# Side-chain changes in a minibinder against BrxF

The target is BrxF, a P-loop-containing protein of the BREX-3 system from Sporosarcina.

Target sequence: MQFIIELKNIIPDLKKRYFKQVFIHEHKSGNTVKNYSSECNIPYLNLNLELAKLLQGIQINRRPYKIADYLNQRLNAMTEEIICLDYFELLFEPSLQINPFDLFENISKNKTLIIAWRGNIHDGHFIQAEPGHPEYRVYPTDDALVIK

Starting binder sequence: MSAGYLAELAEFTLRFIRRIGSERGYEYLGLTLEEVEEALRALQRSERRDEPAVREAIAVFERVVRAARQ

Predicted complex (target, then binder):
Amino acid sequence: MQFIIELKNIIPDLKKRYFKQVFIHEHKSGNTVKNYSSECNIPYLNLNLELAKLLQGIQINRRPYKIADYLNQRLNAMTEEIICLDYFELLFEPSLQINPFDLFENISKNKTLIIAWRGNIHDGHFIQAEPGHPEYRVYPTDDALVIK
Amino acid sequence: MSAGYLAELAEFTLRFIRRIGSERGYEYLGLTLEEVEEALRALQRSERRDEPAVREAIAVFERVVRAARQ
Repeated sequence: MQFIIELKNIIPDLKKRYFKQVFIHEHKSGNTVKNYSSECNIPYLNLNLELAKLLQGIQINRRPYKIADYLNQRLNAMTEEIICLDYFELLFEPSLQINPFDLFENISKNKTLIIAWRGNIHDGHFIQAEPGHPEYRVYPTDDALVIK
Repeated sequence: MSAGYLAELAEFTLRFIRRIGSERGYEYLGLTLEEVEEALRALQRSERRDEPAVREAIAVFERVVRAARQ
């Protein structure tokens, strides 16, 4: 697959954007972003794991805004200008009161983010879960760059 | 690792199992099967092993290990 070449070709233009982010629509078992990070020596974060580390000994329902601040600080403190993000399903937990797409957009003002999205995309929207599920929510893609 | 942390990992593993319909939910936390087995042994040896949350965590990790041997 020439996906790594495609990403390399768009990075210069991506860095010129106000929101320096691209979403890669991954198959649920796909490793496209992870493989790119390994081959190009770009930091790769599993955000479910980062959240689990943060929640060690902390009652999650009492500090929802602290998690967004933690992730902001964690990512902005990294010296690398380009970061690959993967696996952020825990951010959709309703008790956290976080919009992950707003969080990424804000960080992407200062960092170039390559983000693996493993959920559905339909008619210009990111679709989390299914109707009836507690996490079900539809998020417009707006101007976000998405590669399939 | 503390029994509290391992119980949190088990709880998240169960959430992912339910969400994706696969006993491999631990992979969504970046864990290997070997690490799940180590976590199970640590919980079984813990002085806290009879606490309800730890018993539930042990059951989750036992479920994962059992499924992997199929």

All structures and binding outcomes here are computed predictions, not measurements.

1. The starting binder, our first parent, is modified through F12M, F16A and Y28E, and its predicted affinity falls. In the parent's first helix, F12 rests against target A52, L55 and L90, and F16 against target N48, E89 and L90. Y28, in the second helix, lies against target Y87 and E89 and makes a backbone hydrogen bond with N48. The mutant cannot be placed reliably on the target. Losing so much aromatic surface is a plausible cause, but no single change can be blamed.

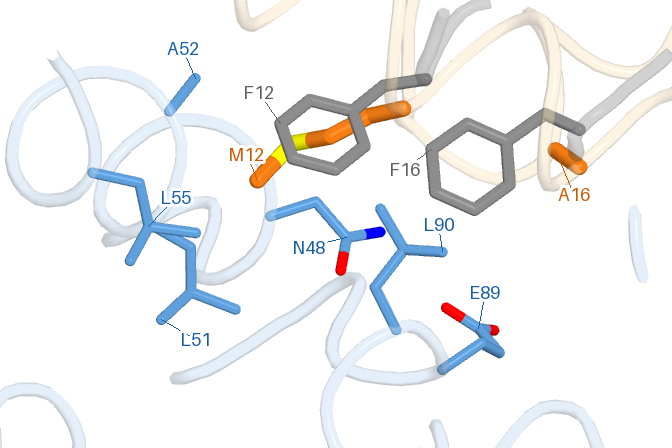
F12M and F16A near target N48, A52, L55 and L90, with old side chains gray, new ones orange and target residues blue. Each close-up shows one of several predicted models, with close polar atoms joined by dashes; the text follows the consensus of the predictions, so the two can differ.

2. The next mutant carries A53E, and its predicted affinity roughly matches the parent's. Position 53 sits in the binder's fourth helix, where neither alanine nor glutamate keeps a steady contact with the target. That probably explains why the added charge matters so little. The parent is kept.

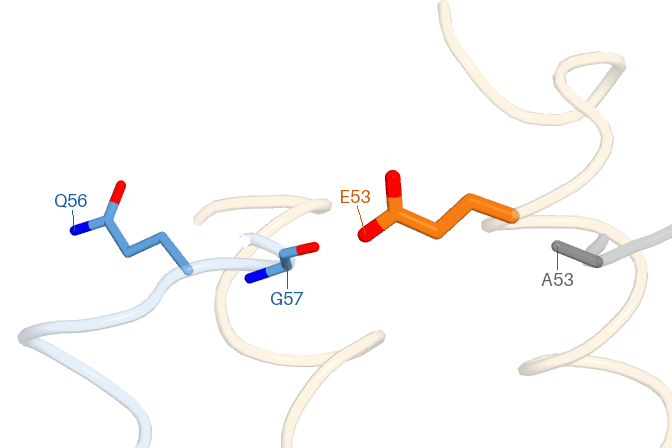
A53E, shown with target Q56 and G57.

3. Here G30S is examined, and predicted binding is greatly diminished. Binder G30 lies in a loop and only grazes target N46, yet the serine mutant has no dependable binding mode. So faint a contact does not explain the loss. Glycine allows backbone angles that other residues resist, and the loop may need them to position neighboring Y28 and L29.

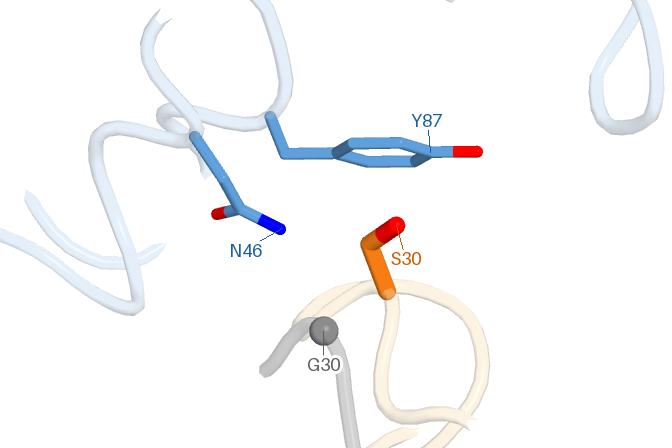
G30S beside target N46 and Y87.

4. Introduced into the parent, R15P, R19S and L29A produce a loss in predicted binding. Binder R15 forms a salt bridge with target E93, R19 brushes target A129 and H133, and L29 leans on target N48. No convincing complex emerges for the mutant. Proline removes the charge and is likely to distort the first helix, while serine and alanine shorten the other side chains. Their separate effects are unknown.

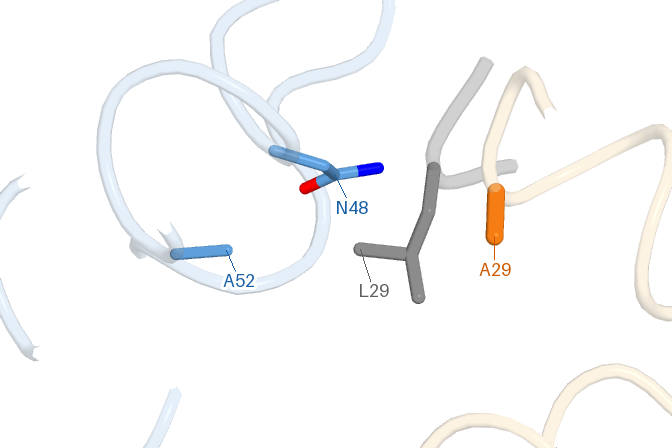
L29A near target N48 and A52, with the mutant overlaid on the parent's pose.

5. According to the structural model, L9E decreases binding. L9, in the binder's first helix, makes only glancing contact with target A52, and the mutant's placement is uncertain. Glutamate may be costly to shield from water beside a nonpolar alanine, or the leucine may help hold the binder's own helices together.

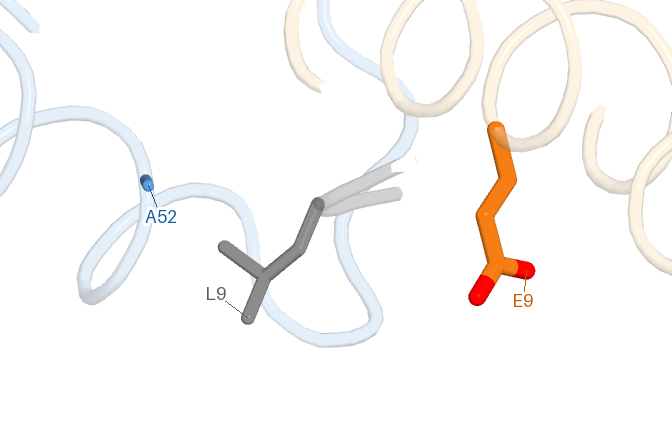
L9E beside target A52, with the mutant overlaid on the parent's pose.

6. The change F12R is assessed, and the predicted verdict is a loss. The binder's phenylalanine covers a hydrophobic patch formed by target A52, L55 and L90. With arginine, the binder finds no well-defined pose. This single change suggests that the patch favors a nonpolar partner, since it offers nothing to offset a buried charge.

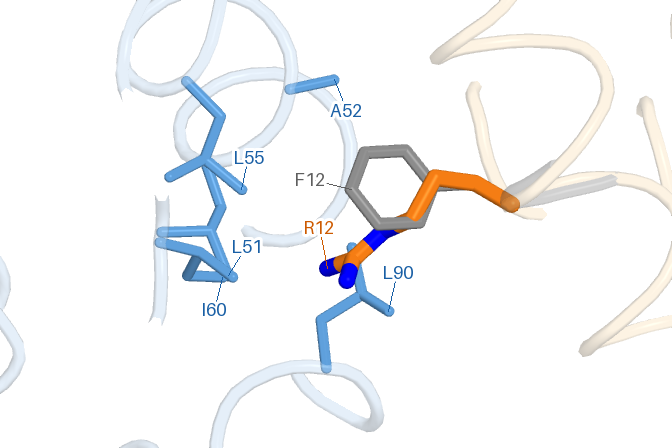
F12R among target L51, A52, L55, I60 and L90, with the mutant overlaid on the parent's pose.

7. The binder is modified through E8Q, and its predicted affinity rises sharply. E8, in the first helix, has no lasting target contact. Q8 settles against target A52, L55 and Q56 and hydrogen-bonds to the backbone of G57. Binder L9 also closes onto target A52, and F12 onto L51. Glutamine is about the size of glutamate, but it is neutral and can donate hydrogen bonds, which probably lets it nestle against the target's backbone. This mutant becomes the parent.

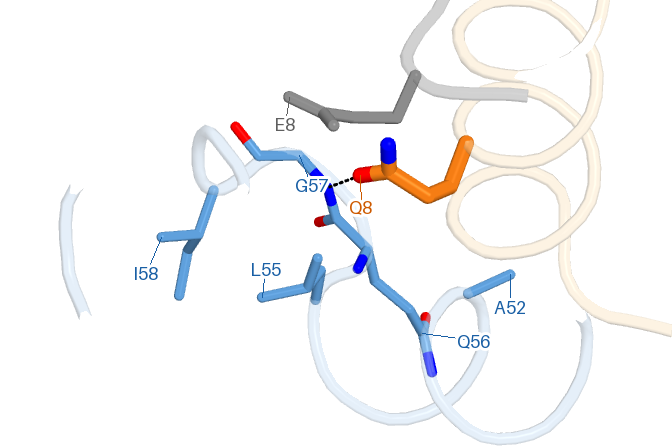
E8Q beside target A52, L55, Q56, G57 and I58.

8. This mutant combines G4N, Y5E and E11S in the first helix, and its predicted affinity is far below the parent's. Binder Y5 lies across target A52, K53 and Q56, with a backbone hydrogen bond to Q56, whereas E5 merely skims Q56. The light contacts of binder G4 with target Q56 and of E11 with Q59 disappear. Binder S2, Q8 and L9 lose contacts too, although F16, R19 and Y28 gain some. The missing tyrosine ring is the likeliest cause, but it is not tested alone.

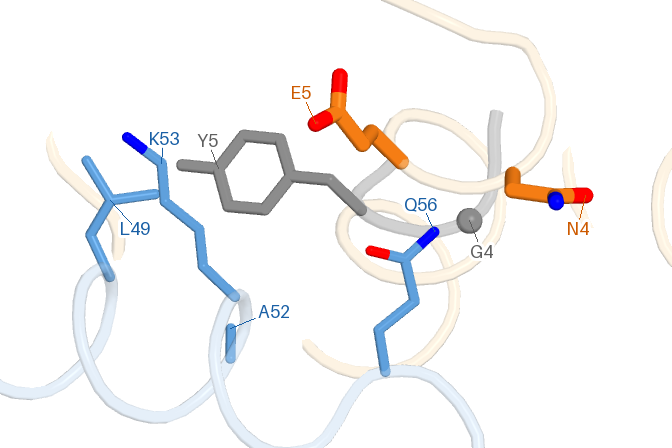
Y5E and G4N near target L49, A52, K53 and Q56.

9. Here S2T, R15K and F16R are examined, and predicted binding is diminished. Binder T2 retains the hydrogen bond to target Q56, and K15 the salt bridge with target E93. R16 trades the phenylalanine's packing against target E89 and L90 for a salt bridge with E135. Binder Y28 also leaves target E89, while L29 and L31 gain contact with target L90 and L49, respectively. The new ion pair may not repay the lost packing, though the conservative changes could also contribute.

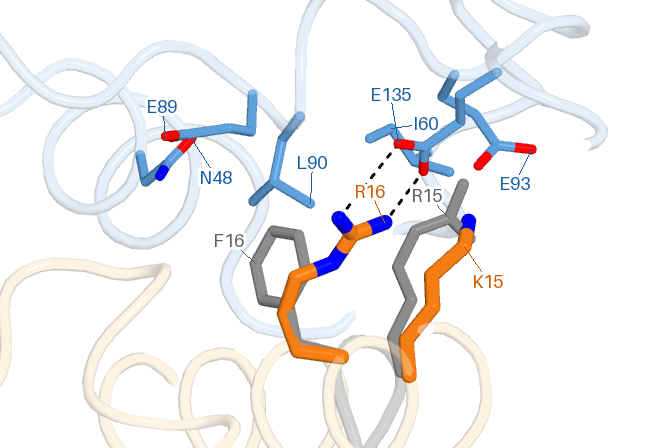
F16R and R15K near target E89, L90, E93 and E135.

10. Introduced into the parent, L29E produces a large loss in predicted binding. L29, in the binder's second helix, sits against target N48 and makes a backbone hydrogen bond with N46. The mutant has no trustworthy pose. Glutamate could in principle keep a backbone bond, so the trouble probably lies in putting a charge where a nonpolar side chain fits.

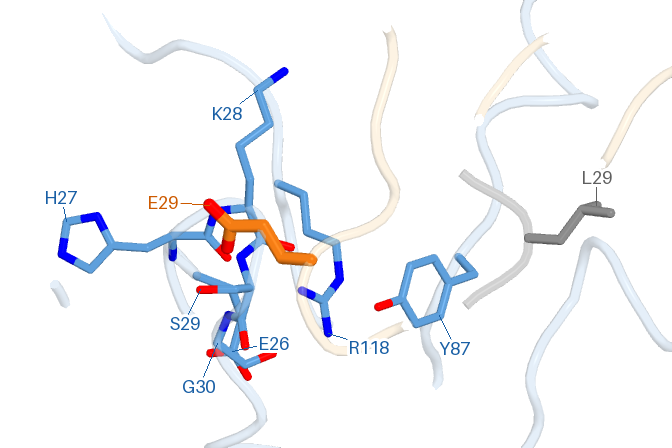
L29E with target K28, Y87 and R118, with the mutant overlaid on the parent's pose.

11. According to the structural model, Q8F greatly decreases binding. Binder F8 contacts target A52, K53 and Q56, but gives up L55 and the hydrogen bond to G57. The binder shifts: S2 loses its bond to target Q56, and Y5 slips off target A52 and K53. New contacts from binder F16 and R19 do not compensate. A rigid ring that cannot hydrogen-bond seems a poor substitute for the slender amide.

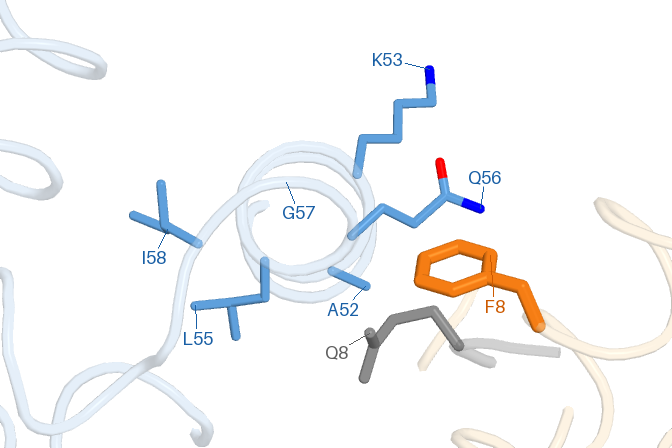
Q8F beside target A52, K53, L55, Q56 and G57.

12. G4A, F16M and E56A are assessed together, and the predicted verdict is a gain. Binder A4 lightly touches target G57 as well as Q56, M16 keeps the packing against target E89 and L90, and binder position 56 still has no steady contact. Binder R15 now reaches target L90, while Y28 gains target Y87 and takes over from L29 the backbone bond to N46. Binder L9 loses target A52, and R19 loses H133. Alanine may steady the first helix, and flexible methionine may let its neighbors settle, but the credit cannot be divided. This mutant becomes the parent.

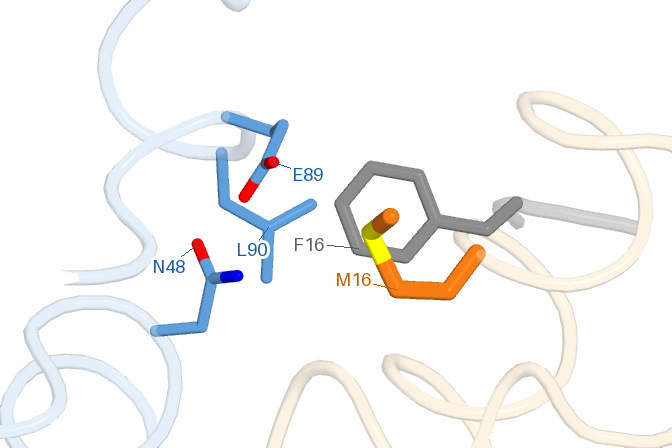
F16M beside target N48, E89 and L90.

13. The binder is modified through Y28E, and its predicted affinity falls steeply. Binder Y28 makes backbone hydrogen bonds with target N46 and N48 and lies against Y87 and E89. With glutamate, the binder's position becomes uncertain. Tested alone this time, the change probably hurts by removing the ring and bringing a negative charge near target E89.

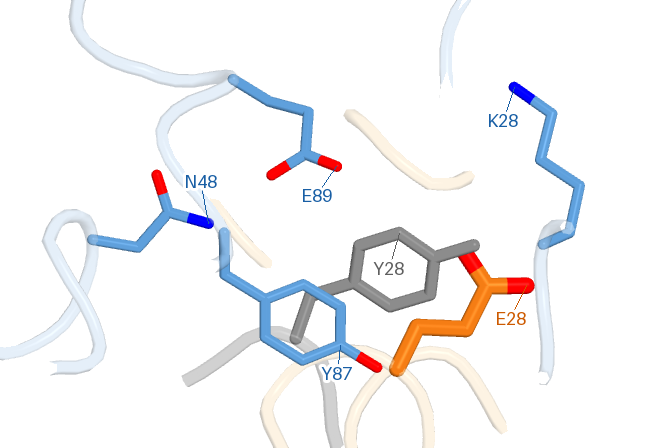
Y28E near target K28, N48, Y87 and E89, with the mutant overlaid on the parent's pose.

14. This mutant carries Y5M, Q8A and Y28R, and its predicted affinity is far lower than the parent's. Binder M5 holds only target K53, and A8 only target A52, so the bond to G57 is gone. R28 forms a salt bridge with target E89 and keeps the backbone bond to N48, but loses the tyrosine's packing. Smaller shifts occur at binder F12, R15 and L29. A complementary charge evidently does not make up for the contacts lost across these positions.

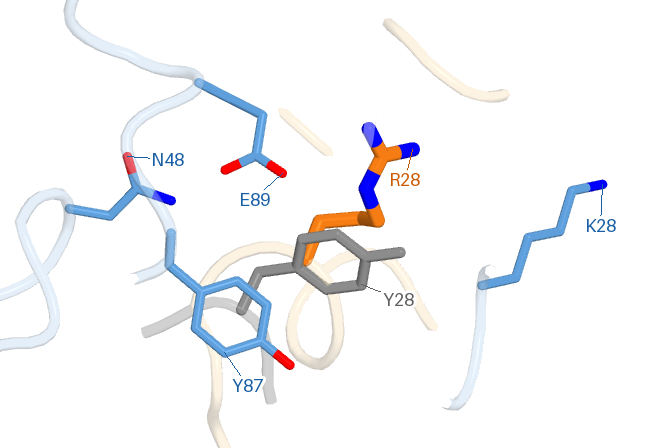
Y28R near target K28, N48, Y87 and E89.

15. Here F12R, R15Q and Y28F are examined, and predicted binding is greatly diminished. The binder adopts a different pose. R12 abandons target L51, A52 and I60, lying against E89 and L90 and pairing with E93 and E135. Binder Q15 has no steady contact, and F28 meets target K28 instead of Y87 and E89. Arginine may be drawn from the hydrophobic patch toward the acidic residues. With so much rearranged, the value of the tyrosine's hydroxyl cannot be judged.

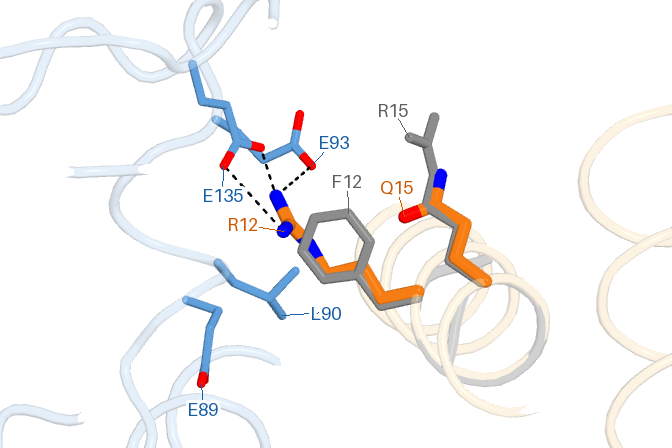
F12R and R15Q near target E89, L90, E93 and E135, with the parent overlaid on the new pose.

16. Introduced into the parent, A4S, Q8R and R19L produce a loss in predicted binding. Binder S4 only grazes target G57. R8 still lies against target A52 and L55, but hydrogen-bonds to the backbone of L55 and I58 instead of G57. Binder L19 touches target E89 and H133, without the salt bridges that R19 makes with E93 and E135 in this parent. Losing those pairs is a plausible cause, although the changes are not separated.

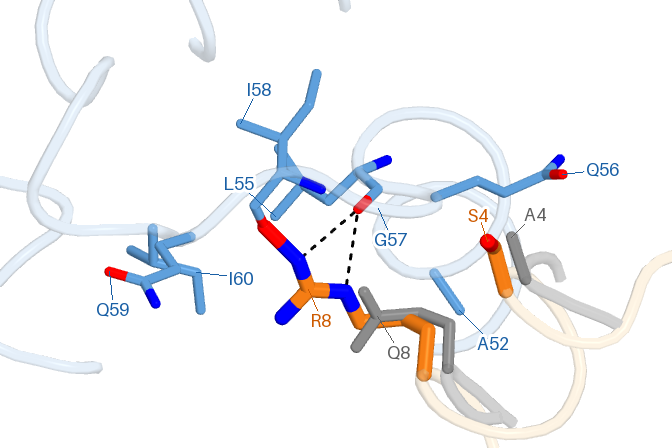
Q8R and A4S near target A52, L55, Q56, G57 and I58.

The best design overall is mutant 12, which carries G4A, E8Q, F16M and E56A. Its interface is modelled with confidence, and it is predicted to bind far better than the starting binder.

Final binder sequence: MSAAYLAQLAEFTLRMIRRIGSERGYEYLGLTLEEVEEALRALQRSERRDEPAVRAAIAVFERVVRAARQ

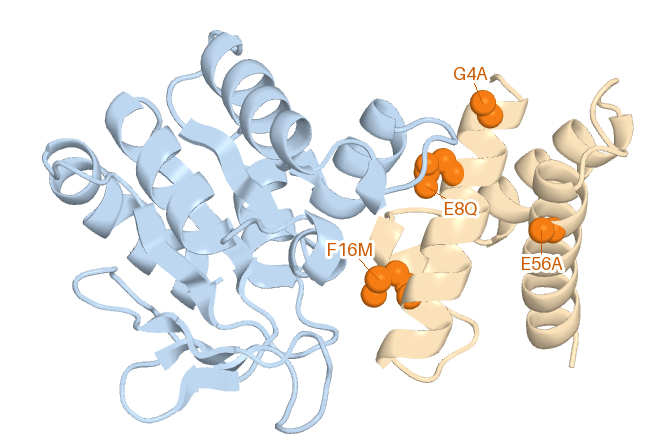
The final complex, with the target pale blue, the binder pale orange and the side chains that differ from the start as orange spheres.

Against this target, the predictions favor a hydrophobic center with well-matched polar contacts around it. Phenylalanine at binder position 12 covers target L51, A52, I60 and L90, and a nonpolar side chain at 16, methionine in the best design, rests on E89 and L90. The clearest single gain comes from glutamine at binder position 8, a neutral side chain that packs closely and bonds to the backbone of target G57.

The favored binder also keeps Y5 against target A52, K53 and Q56, and R15 and R19 facing the acidic site around target E93 and E135, although these positions are varied only in combination. At the other end, binder Y28 lies against target Y87 and E89, L29 meets target N48, and G30 follows in the loop.

The predictions argue against glutamate at binder positions 8, 9, 28 and 29, phenylalanine at 8, arginine at 12 and serine at 30. They also caution against trading packing for a salt bridge, since every mutant that does so is predicted to bind less well than its parent.